The target is a bacterial HD domain-containing protein.

Target sequence: MSGLMKGVLYMDINTQVSESTCNLALLIKAKRIAYKAHEGQTDMSGMPYIEHPLVVSYRCGSIDSKIVGMLHDVIEDTDVSYDDLRAEGFPEHIIEAVRCVTKEDGWDEESYFTRIKANPIAREVKINDLMHNLDEYRVVTPTRHLIEKRVKYRRELAFLQGYSDTL

Starting minibinder sequence: GASSSSSAEAERMVRMLMAIIKRLKRLGHVDDREYDELKELIEKARNMKDPEERLEVLKKMRRDLVQ

Backbone model:
């Protein structure tokens, strides 16, 4: 009784302010890292690439998923390493979620999406990643490859959202 | 005395924190919701009753946001 009541009732102003500020500071740090890491990169429309992780992060519903959303392409697309993220002070559960959404050498599609679905932070980030990619493709004149990519992304999205048991 | 100096230091820290979050917003490092949340956190810290604890929390906020 007292332990549970203590857990619920012990959030004083000092703790609330300190924890919330720390979480927002980690998100701000993630944004600074992503801005620097993606500097000079563009999407297929010629826009600054940083706009993609900003949208993904904005659409995520928790501070943890917003942080991972900002960082979700930095390992894959830049020189940033997991050890760099660790040195910046990101906790291991954030680094693990980034690893889940990162395609590594020899990756295989089914294992990749299965591990993402099993990690709540990675799952939310990848859902928003796919949704934003689908939004971008609507404004480009579709080629056969683009139409096929949209079908693939919708199938992947259905799997992550639980509307399908298979890719 | 010390109490007056501590209160003046706290108000100086609040002004510094407000300038920091405004700059973060201009740079695109915080969106409108994050900015409003940081403003609320600064105001909560500003209104703490214990002057030493208040100043300690404000200083920690600055360290977290600038590093």
């Amino acid at each position: 009784m007292s332990g549970l009541m203590k857990g619920v009732l012990y959030m004083d102003i000092n703790t609330q302010v300190s924890e919330s500020t720390c979480n927002l500071a980690l998100l701000i740090k993630a944004k600074r890292i992503a801005y620097k890491a993606h500097e000079g990169q563009t999407d297929m429309s010629g826009m600054p690439y940083i706009e993609h992780p900003l949208v993904v992060s904005y659409r995520c519903g928790s501070i943890d998923s917003k942080i991972v959303g900002m960082l979700h392409d930095v390992i894959e697309d830049t020189d940033v390493s997991y050890d760099d993220l660790r040195a910046e002070g990101f906790p291991e559960h954030i680094i693990e979620a980034v690893r889940c959404v990162t395609k590594e050498d020899g990756w295989d599609e089914e294992s990749y999406f299965t591990r993402i679905k099993a990690n709540p932070i990675a799952r939310e980030v990848k859902i928003n990643d796919l949704m934003h990619n689908l939004d971008e493709y609507r404004v480009v004149t579709p080629t056969r490859h683009l139409i096929e990519k949209r079908v693939k992304y919708r199938r992947e999205l259905a799997f992550l959202q639980g509307y399908s048991d298979t890719l | 005395g010390a109490s007056s100096s501590s209160s003046a230091e706290a108000e100086r820290m609040v002004r510094m924190l407000m300038a920091i979050i405004k700059r973060l917003k201009r740079l695109g490092h915080v969106d409108d919701r994050e900015y409003d949340e940081l403003k609320e956190l600064i105001e909560k810290a500003r209104n703490m009753k214990d002057p030493e604890e208040r100043l300690e929390v404000l200083k920690k906020m600055r360290r977290d946001l600038v590093q």

All structures and binding changes described here were predicted computationally, and none was measured in the laboratory.

## Candidate 1: Q67->R

Q67->R left computed binding essentially unchanged, so the starting design remained the parent sequence. At the binder's C-terminus, glutamine had only brushed target K29 and R32. Arginine placed a positive charge near target K29, but a chain end can probably accommodate such repulsion by moving.

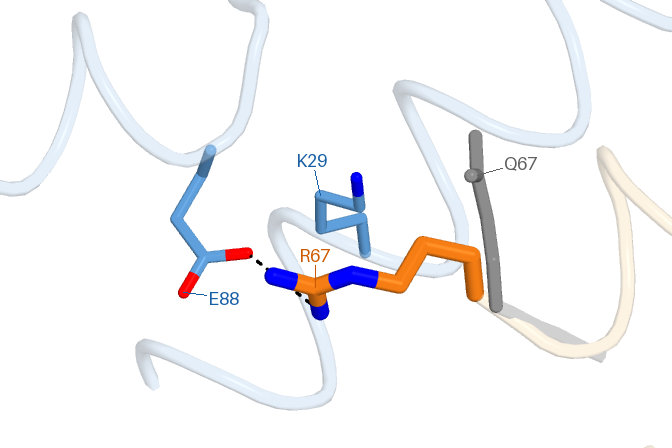
Q67->R near target K29 and E88, with the old side chain gray, the new one orange and target residues blue. In every panel, a dashed line is a polar contact in that particular model; only those that persist from model to model count as bonds in the text.

## Candidate 2: E34->I + E37->D + K60->R

With E34->I + E37->D + K60->R, computed binding fell sharply, and no reliable complex was predicted. In binder helix 2, E34 had formed a salt bridge with target K31 and lain against target L24 and L27, while E37 touched target L24. K60, in helix 3, had grazed target S18. Isoleucine cannot form a salt bridge and aspartate has less reach than glutamate, but their separate effects were unknown.

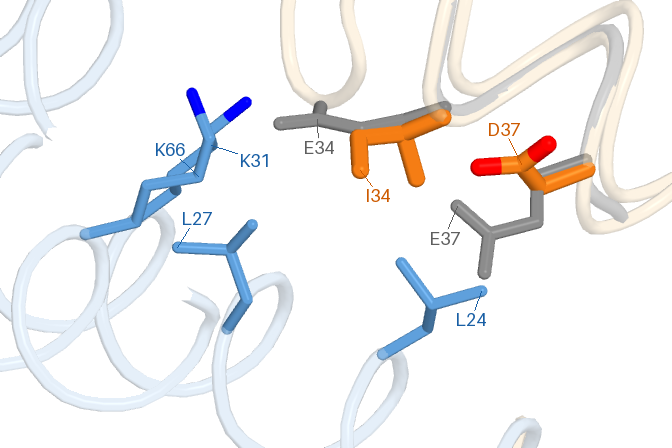
E34->I + E37->D overlaid on the parent pose, with target L24, L27, K31 and K66.

## Candidate 3: L27->R + K44->E + V57->I

L27->R + K44->E + V57->I also sent computed binding far down, leaving the pose uncertain. Binder L27, in helix 1, had no consistent target contact. K44 had rested against target V17, and V57, in helix 3, against target N14 and V17. Charge reversal or added bulk may have disturbed this patch.

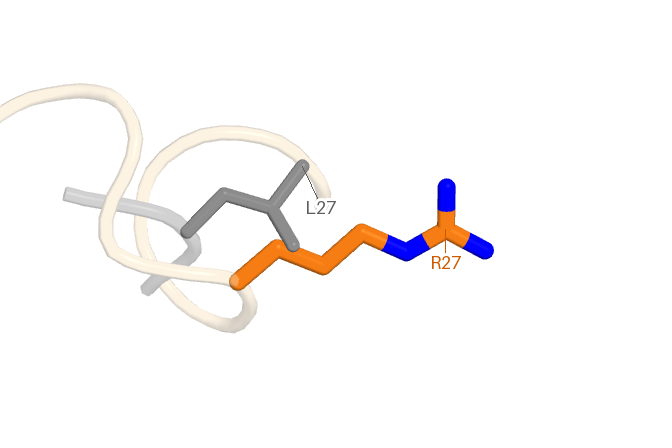
L27->R, with no target residue near enough to draw.

## Candidate 4: V30->A

Computed binding went up with V30->A, and this candidate became the parent sequence. The residue lay in the loop between binder helices 1 and 2, and touched target I28 both before and after. The contacts did not explain the gain, although a smaller side chain may have let the loop settle more easily.

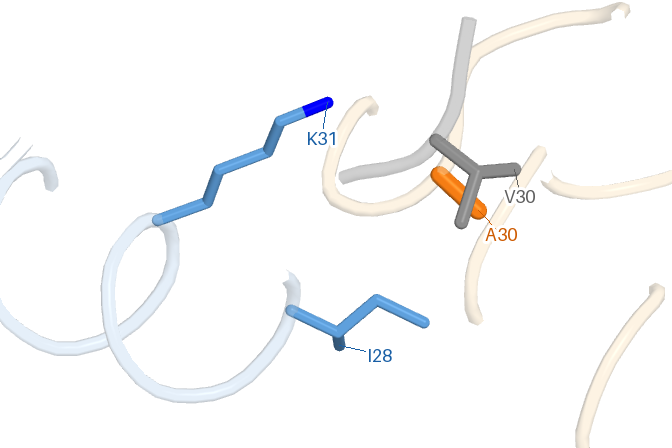
V30->A beside target I28 and K31.

## Candidate 5: L24->M + E34->D + A45->K

The combination L24->M + E34->D + A45->K lowered computed binding greatly and gave no dependable pose. Binder L24, in helix 1, had contacted target I28. Aspartate shortened the acid that had paired with target K31, and lysine replaced a small helix 2 residue bordering target V17. Any of these could have contributed.

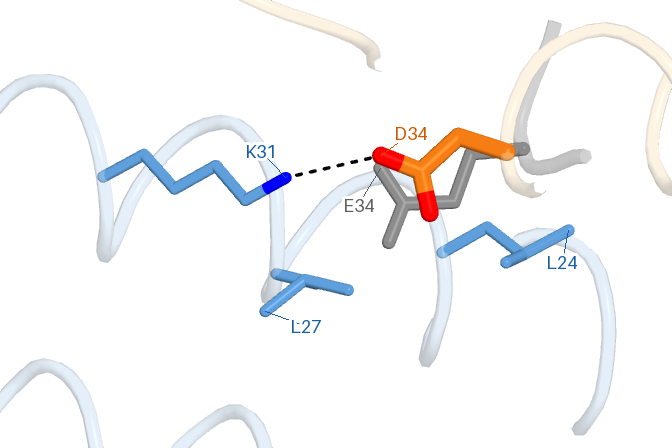
E34->D with target L24, L27 and K31.

## Candidate 6: A30->I

A30->I caused a steep drop in computed binding, with no convincing placement of the binder. Alanine had already reached target I28. Isoleucine, larger than even the original valine, probably demanded more room than the loop had there.

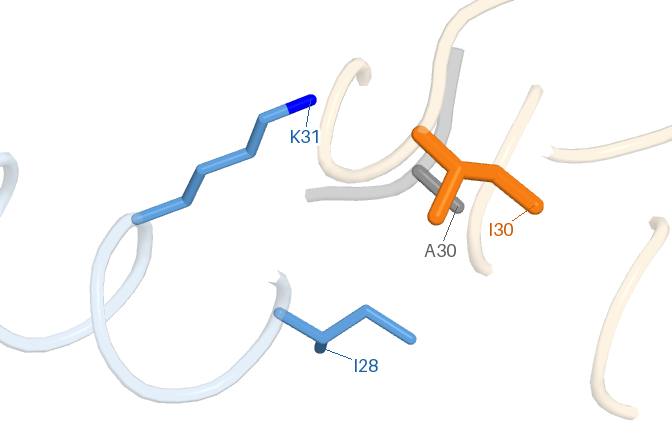
A30->I next to target I28 and K31.

## Candidate 7: E34->V

After E34->V, computed binding went far down and the complex could not be modelled reliably. Valine could neither pair with target K31 nor reach as far as the glutamate that had lain along target L24 and L27. In this parent sequence, apparently, nothing compensated for that change.

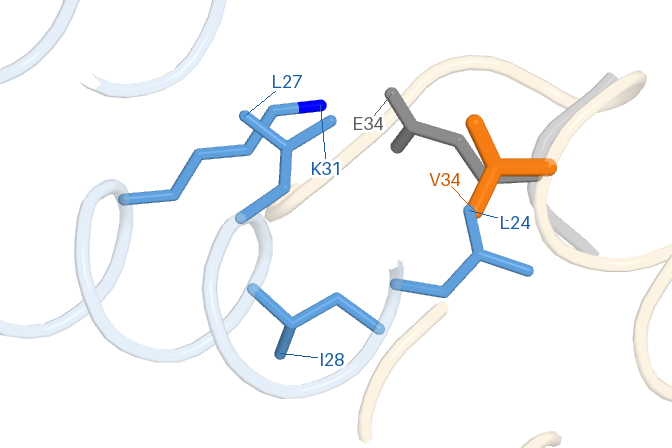
E34->V superimposed on the parent pose, with target L24, L27, I28 and K31.

## Candidate 8: H29->F + A30->V + K44->A

H29->F + A30->V + K44->A made no appreciable difference to computed binding, and the parent sequence was retained. In the binder loop, phenylalanine kept histidine's contacts with target R32 and Y35, and added packing and a backbone hydrogen bond to target K31. Valine still met target I28, A44 only skimmed target V17, and binder E37 gained contact with target L24. A benefit at position 29 may have offset the return to valine, but this was not tested separately.

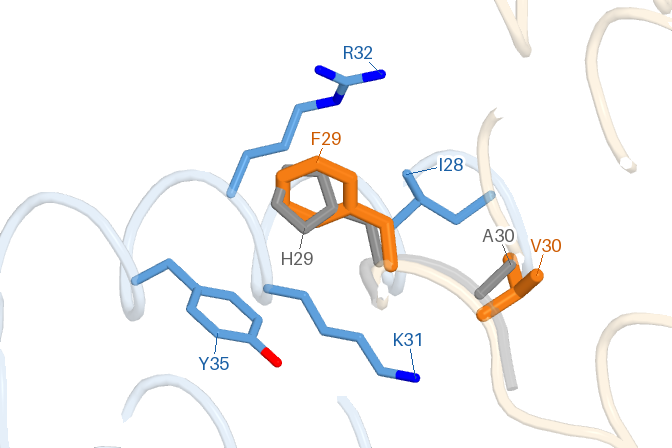
H29->F + A30->V with target I28, K31, R32 and Y35.

## Candidate 9: L65->E

Computed binding dropped heavily with L65->E, and the pose became uncertain. Near the end of binder helix 3, leucine had covered target T21 and A25. These small side chains offer no countercharge, so burying a carboxylate against them was probably costly.

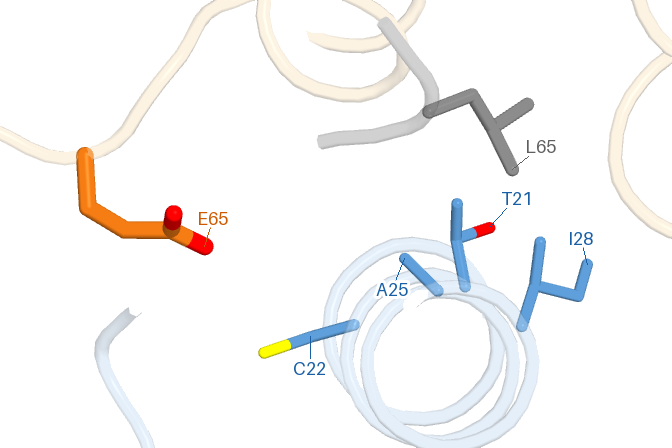
L65->E placed on the parent pose, with target T21, C22, A25 and I28.

## Candidate 10: A30->S + D31->L + D64->E

A30->S + D31->L + D64->E produced a large fall in computed binding and no trustworthy complex. Serine put a hydroxyl where alanine had met target I28, and leucine removed a loop charge at the edge of target K31. In helix 3, glutamate lengthened an acid that had lightly touched target S18, T21, C22 and A25. The loss could not be assigned to one mutation.

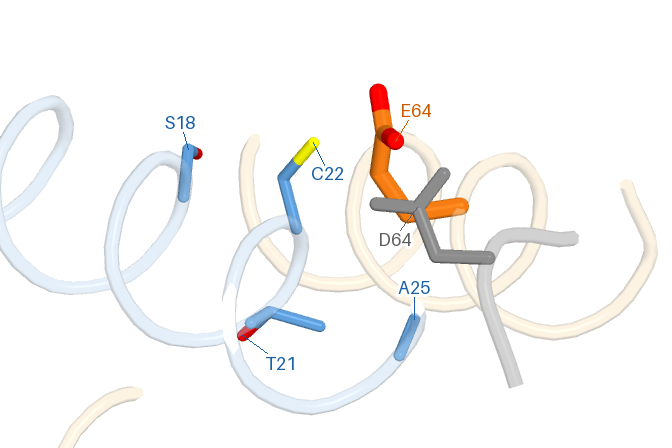
D64->E with target S18, T21, C22 and A25.

## Candidate 11: D64->A

Computed binding held level with D64->A, which was not adopted. Alanine settled against target C22 in place of aspartate's glancing contacts, while binder M48 lost its contact with target N14. The acid at position 64 therefore appeared dispensable.

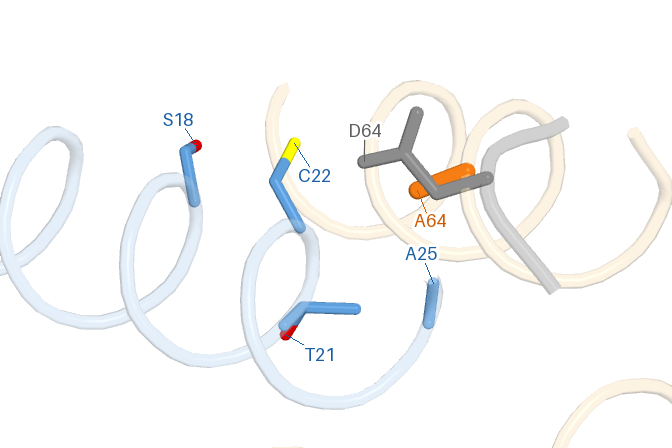
D64->A facing target S18, T21, C22 and A25.

## Candidate 12: D64->E

On its own, D64->E brought computed binding down. Glutamate reached target C22, as alanine had, and binder K60 gained contact with target S18. More contact was evidently not enough: the longer side chain may have pushed its charge into an uncharged patch, where shedding water was unfavorable.

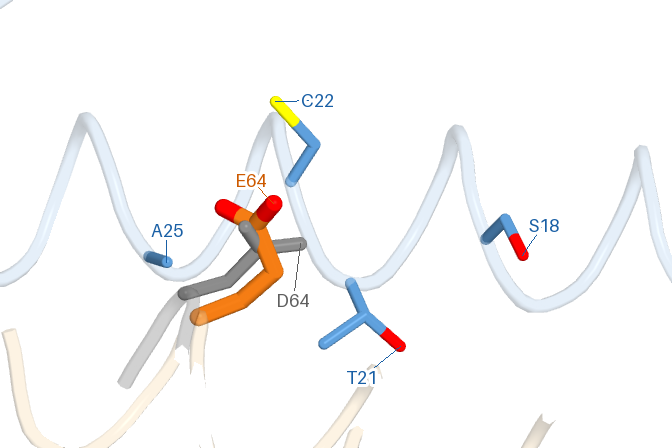
D64->E alongside target S18, T21, C22 and A25.

## Candidate 13: H29->L + E34->V + D64->A

H29->L + E34->V + D64->A raised computed binding, and all of these mutations passed into the new parent sequence. Leucine lay against target K31 as well as R32 and Y35, whose carbon chains and ring suit a nonpolar partner. Valine gave up the salt bridge to target K31 and the contact with target L27, sitting instead against target L24 and I28. A64 met target C22, while binder A30 lost contact with target I28.

Alone, E34->V had been strongly unfavorable and D64->A neutral, so the effects depended on context. Perhaps L29 and V34 together formed a hydrophobic patch that replaced the salt bridge, but H29->L was never tested alone.

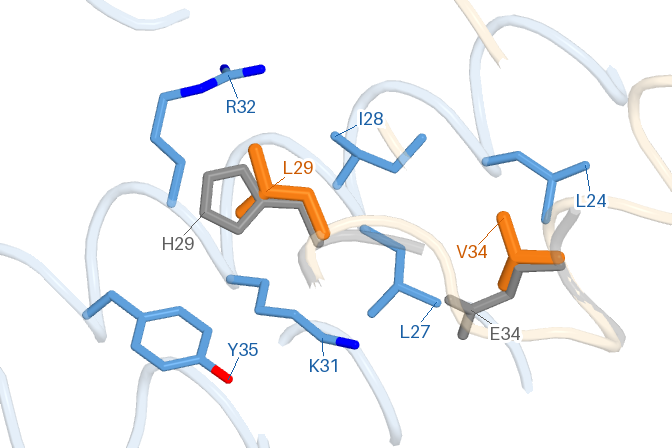
H29->L + E34->V with target L24, L27, I28, K31, R32 and Y35.

## Candidate 14: A45->K

With A45->K, computed binding went down steeply and no credible pose remained. Alanine, in binder helix 2, had scarcely touched target V17, yet a long, charged replacement may have crowded the interface or the binder's own helices. This mutation might also have accounted for the loss in candidate 5.

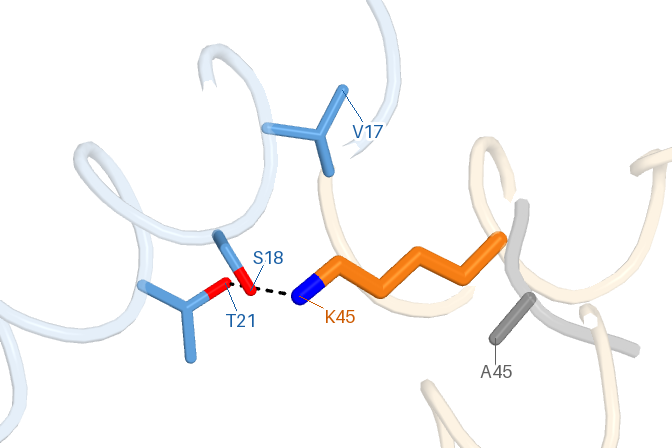
A45->K near target V17, S18 and T21.

## Candidate 15: L29->I + V34->S + E53->L

A large decline in computed binding followed L29->I + V34->S + E53->L, with the binder's position unresolved. Isoleucine changed the branching of the residue facing target K31, R32 and Y35, and serine reduced the nonpolar surface against target L24 and I28. In helix 3, leucine could not reproduce E53's hydrogen bond to target N14. Each was a plausible cause.

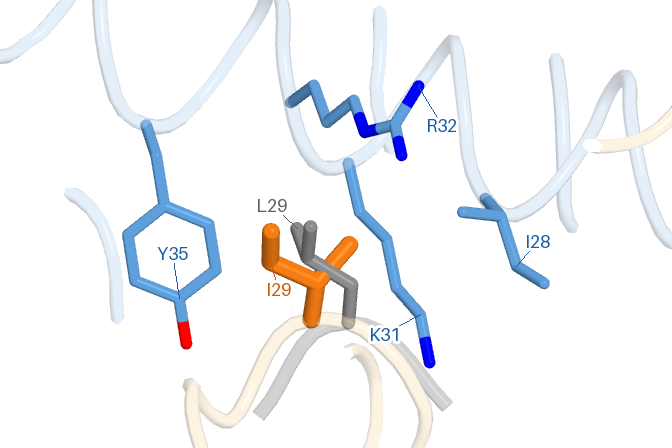
L29->I with target I28, K31, R32 and Y35.

## Candidate 16: V34->W

V34->W cut computed binding severely and yielded no reliable structure of the complex. Valine had fitted against target L24 and I28. Tryptophan is also largely nonpolar, but its rigid double ring was probably too big for that space.

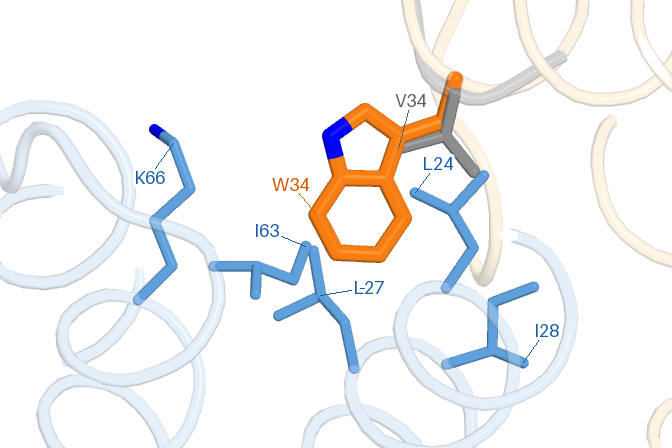
V34->W overlaid on the parent pose, with target L24, L27, I28, I63 and K66.

## Candidate 17: K44->E

Computed binding went down with K44->E. Lysine, in binder helix 2, had skirted target I13, Q16 and V17, and glutamate kept only faint contacts with I13 and V17. So small a contact change explained little. Since alanine had been tolerated in candidate 8, gaining a negative charge may have mattered more than losing the lysine.

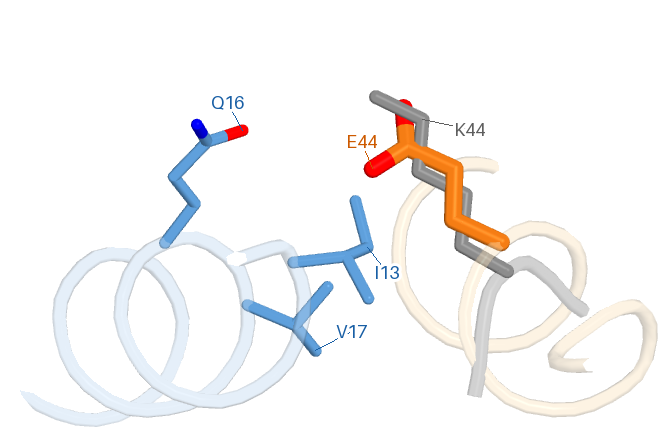
K44->E beside target I13, Q16 and V17.

## Candidate 18: D31->N + M48->E + L65->F

D31->N + M48->E + L65->F drove computed binding far down, and the pose was no longer dependable. Asparagine neutralized the binder loop residue near target K31. Glutamate charged a site, between helices 2 and 3, where methionine had lain against target I13 and N14. Phenylalanine enlarged the side chain over target T21 and A25. Charge or crowding could have been responsible.

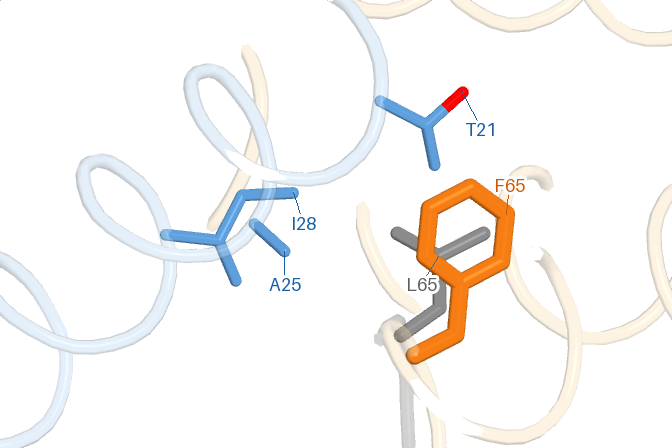
L65->F superimposed on the parent pose, with target T21, A25 and I28.

## Candidate 19: L24->N + E37->Q + V66->T

Computed binding rose with L24->N + E37->Q + V66->T, which were all kept. Binder N24 maintained the contact with target I28, and Q37 the one with target L24. Position 66, in helix 3, had no persistent target contact before or after. Binder A30 regained its contact with target I28, and glutamine removed a charge beside a nonpolar target residue. Either might have helped, but no mutation was isolated.

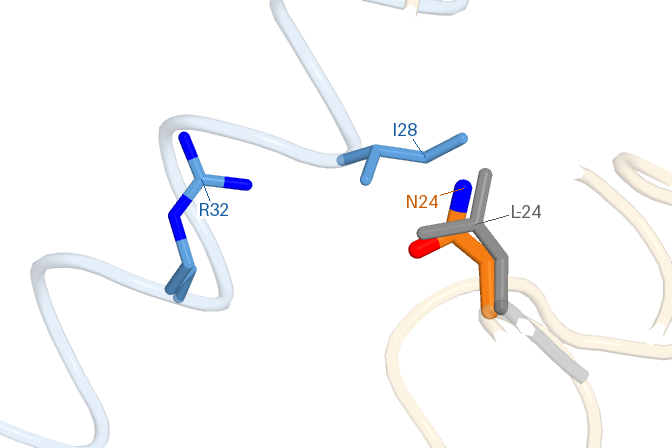
L24->N with target I28 and R32.

## The final design

Candidate 19 was the best overall, with a confidently modelled interface and computed binding far above the start. It carried L24->N + H29->L + V30->A + E34->V + E37->Q + D64->A + V66->T.

Final minibinder sequence: GASSSSSAEAERMVRMLMAIIKRNKRLGLADDRVYDQLKELIEKARNMKDPEERLEVLKKMRRALTQ

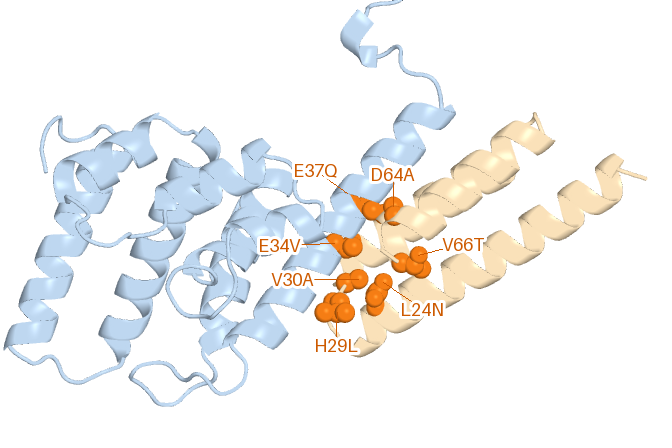
The final complex, with the target pale blue, the binder pale orange and side chains that differ from the start as orange spheres.

## What the target wanted from a binder

The predictions favored a closely fitted, mostly nonpolar surface along the target's helical face from I13 to Y35. At one end, binder L29 covered target K31, R32 and Y35, while N24, A30 and V34 surrounded target I28. Position 30 did best with a small side chain. At position 34, compact valine was favored only in the company of L29 and A64; without them, the salt-bridging glutamate was preferred.

In the middle, binder V34, Q37 and L38 met target L24. Aliphatic and methionine side chains at 38, 41, 57 and 61 covered the stretch containing target V17, S20 and T21, although none was varied alone. Binder L65 supplied a hydrophobic cover for target T21 and A25, with small A64 against target C22. Binder M48 and E53 met target I13 and N14 at the far end, and Q67 made a backbone hydrogen bond to target K29.

The predictions argued against isoleucine at binder position 30, tryptophan at 34, lysine at 45, and glutamate at 44, 64 or 65. They generally disfavored adding bulk or charge along this face, and showed that a mutation unfavorable alone could still belong to a favorable combination.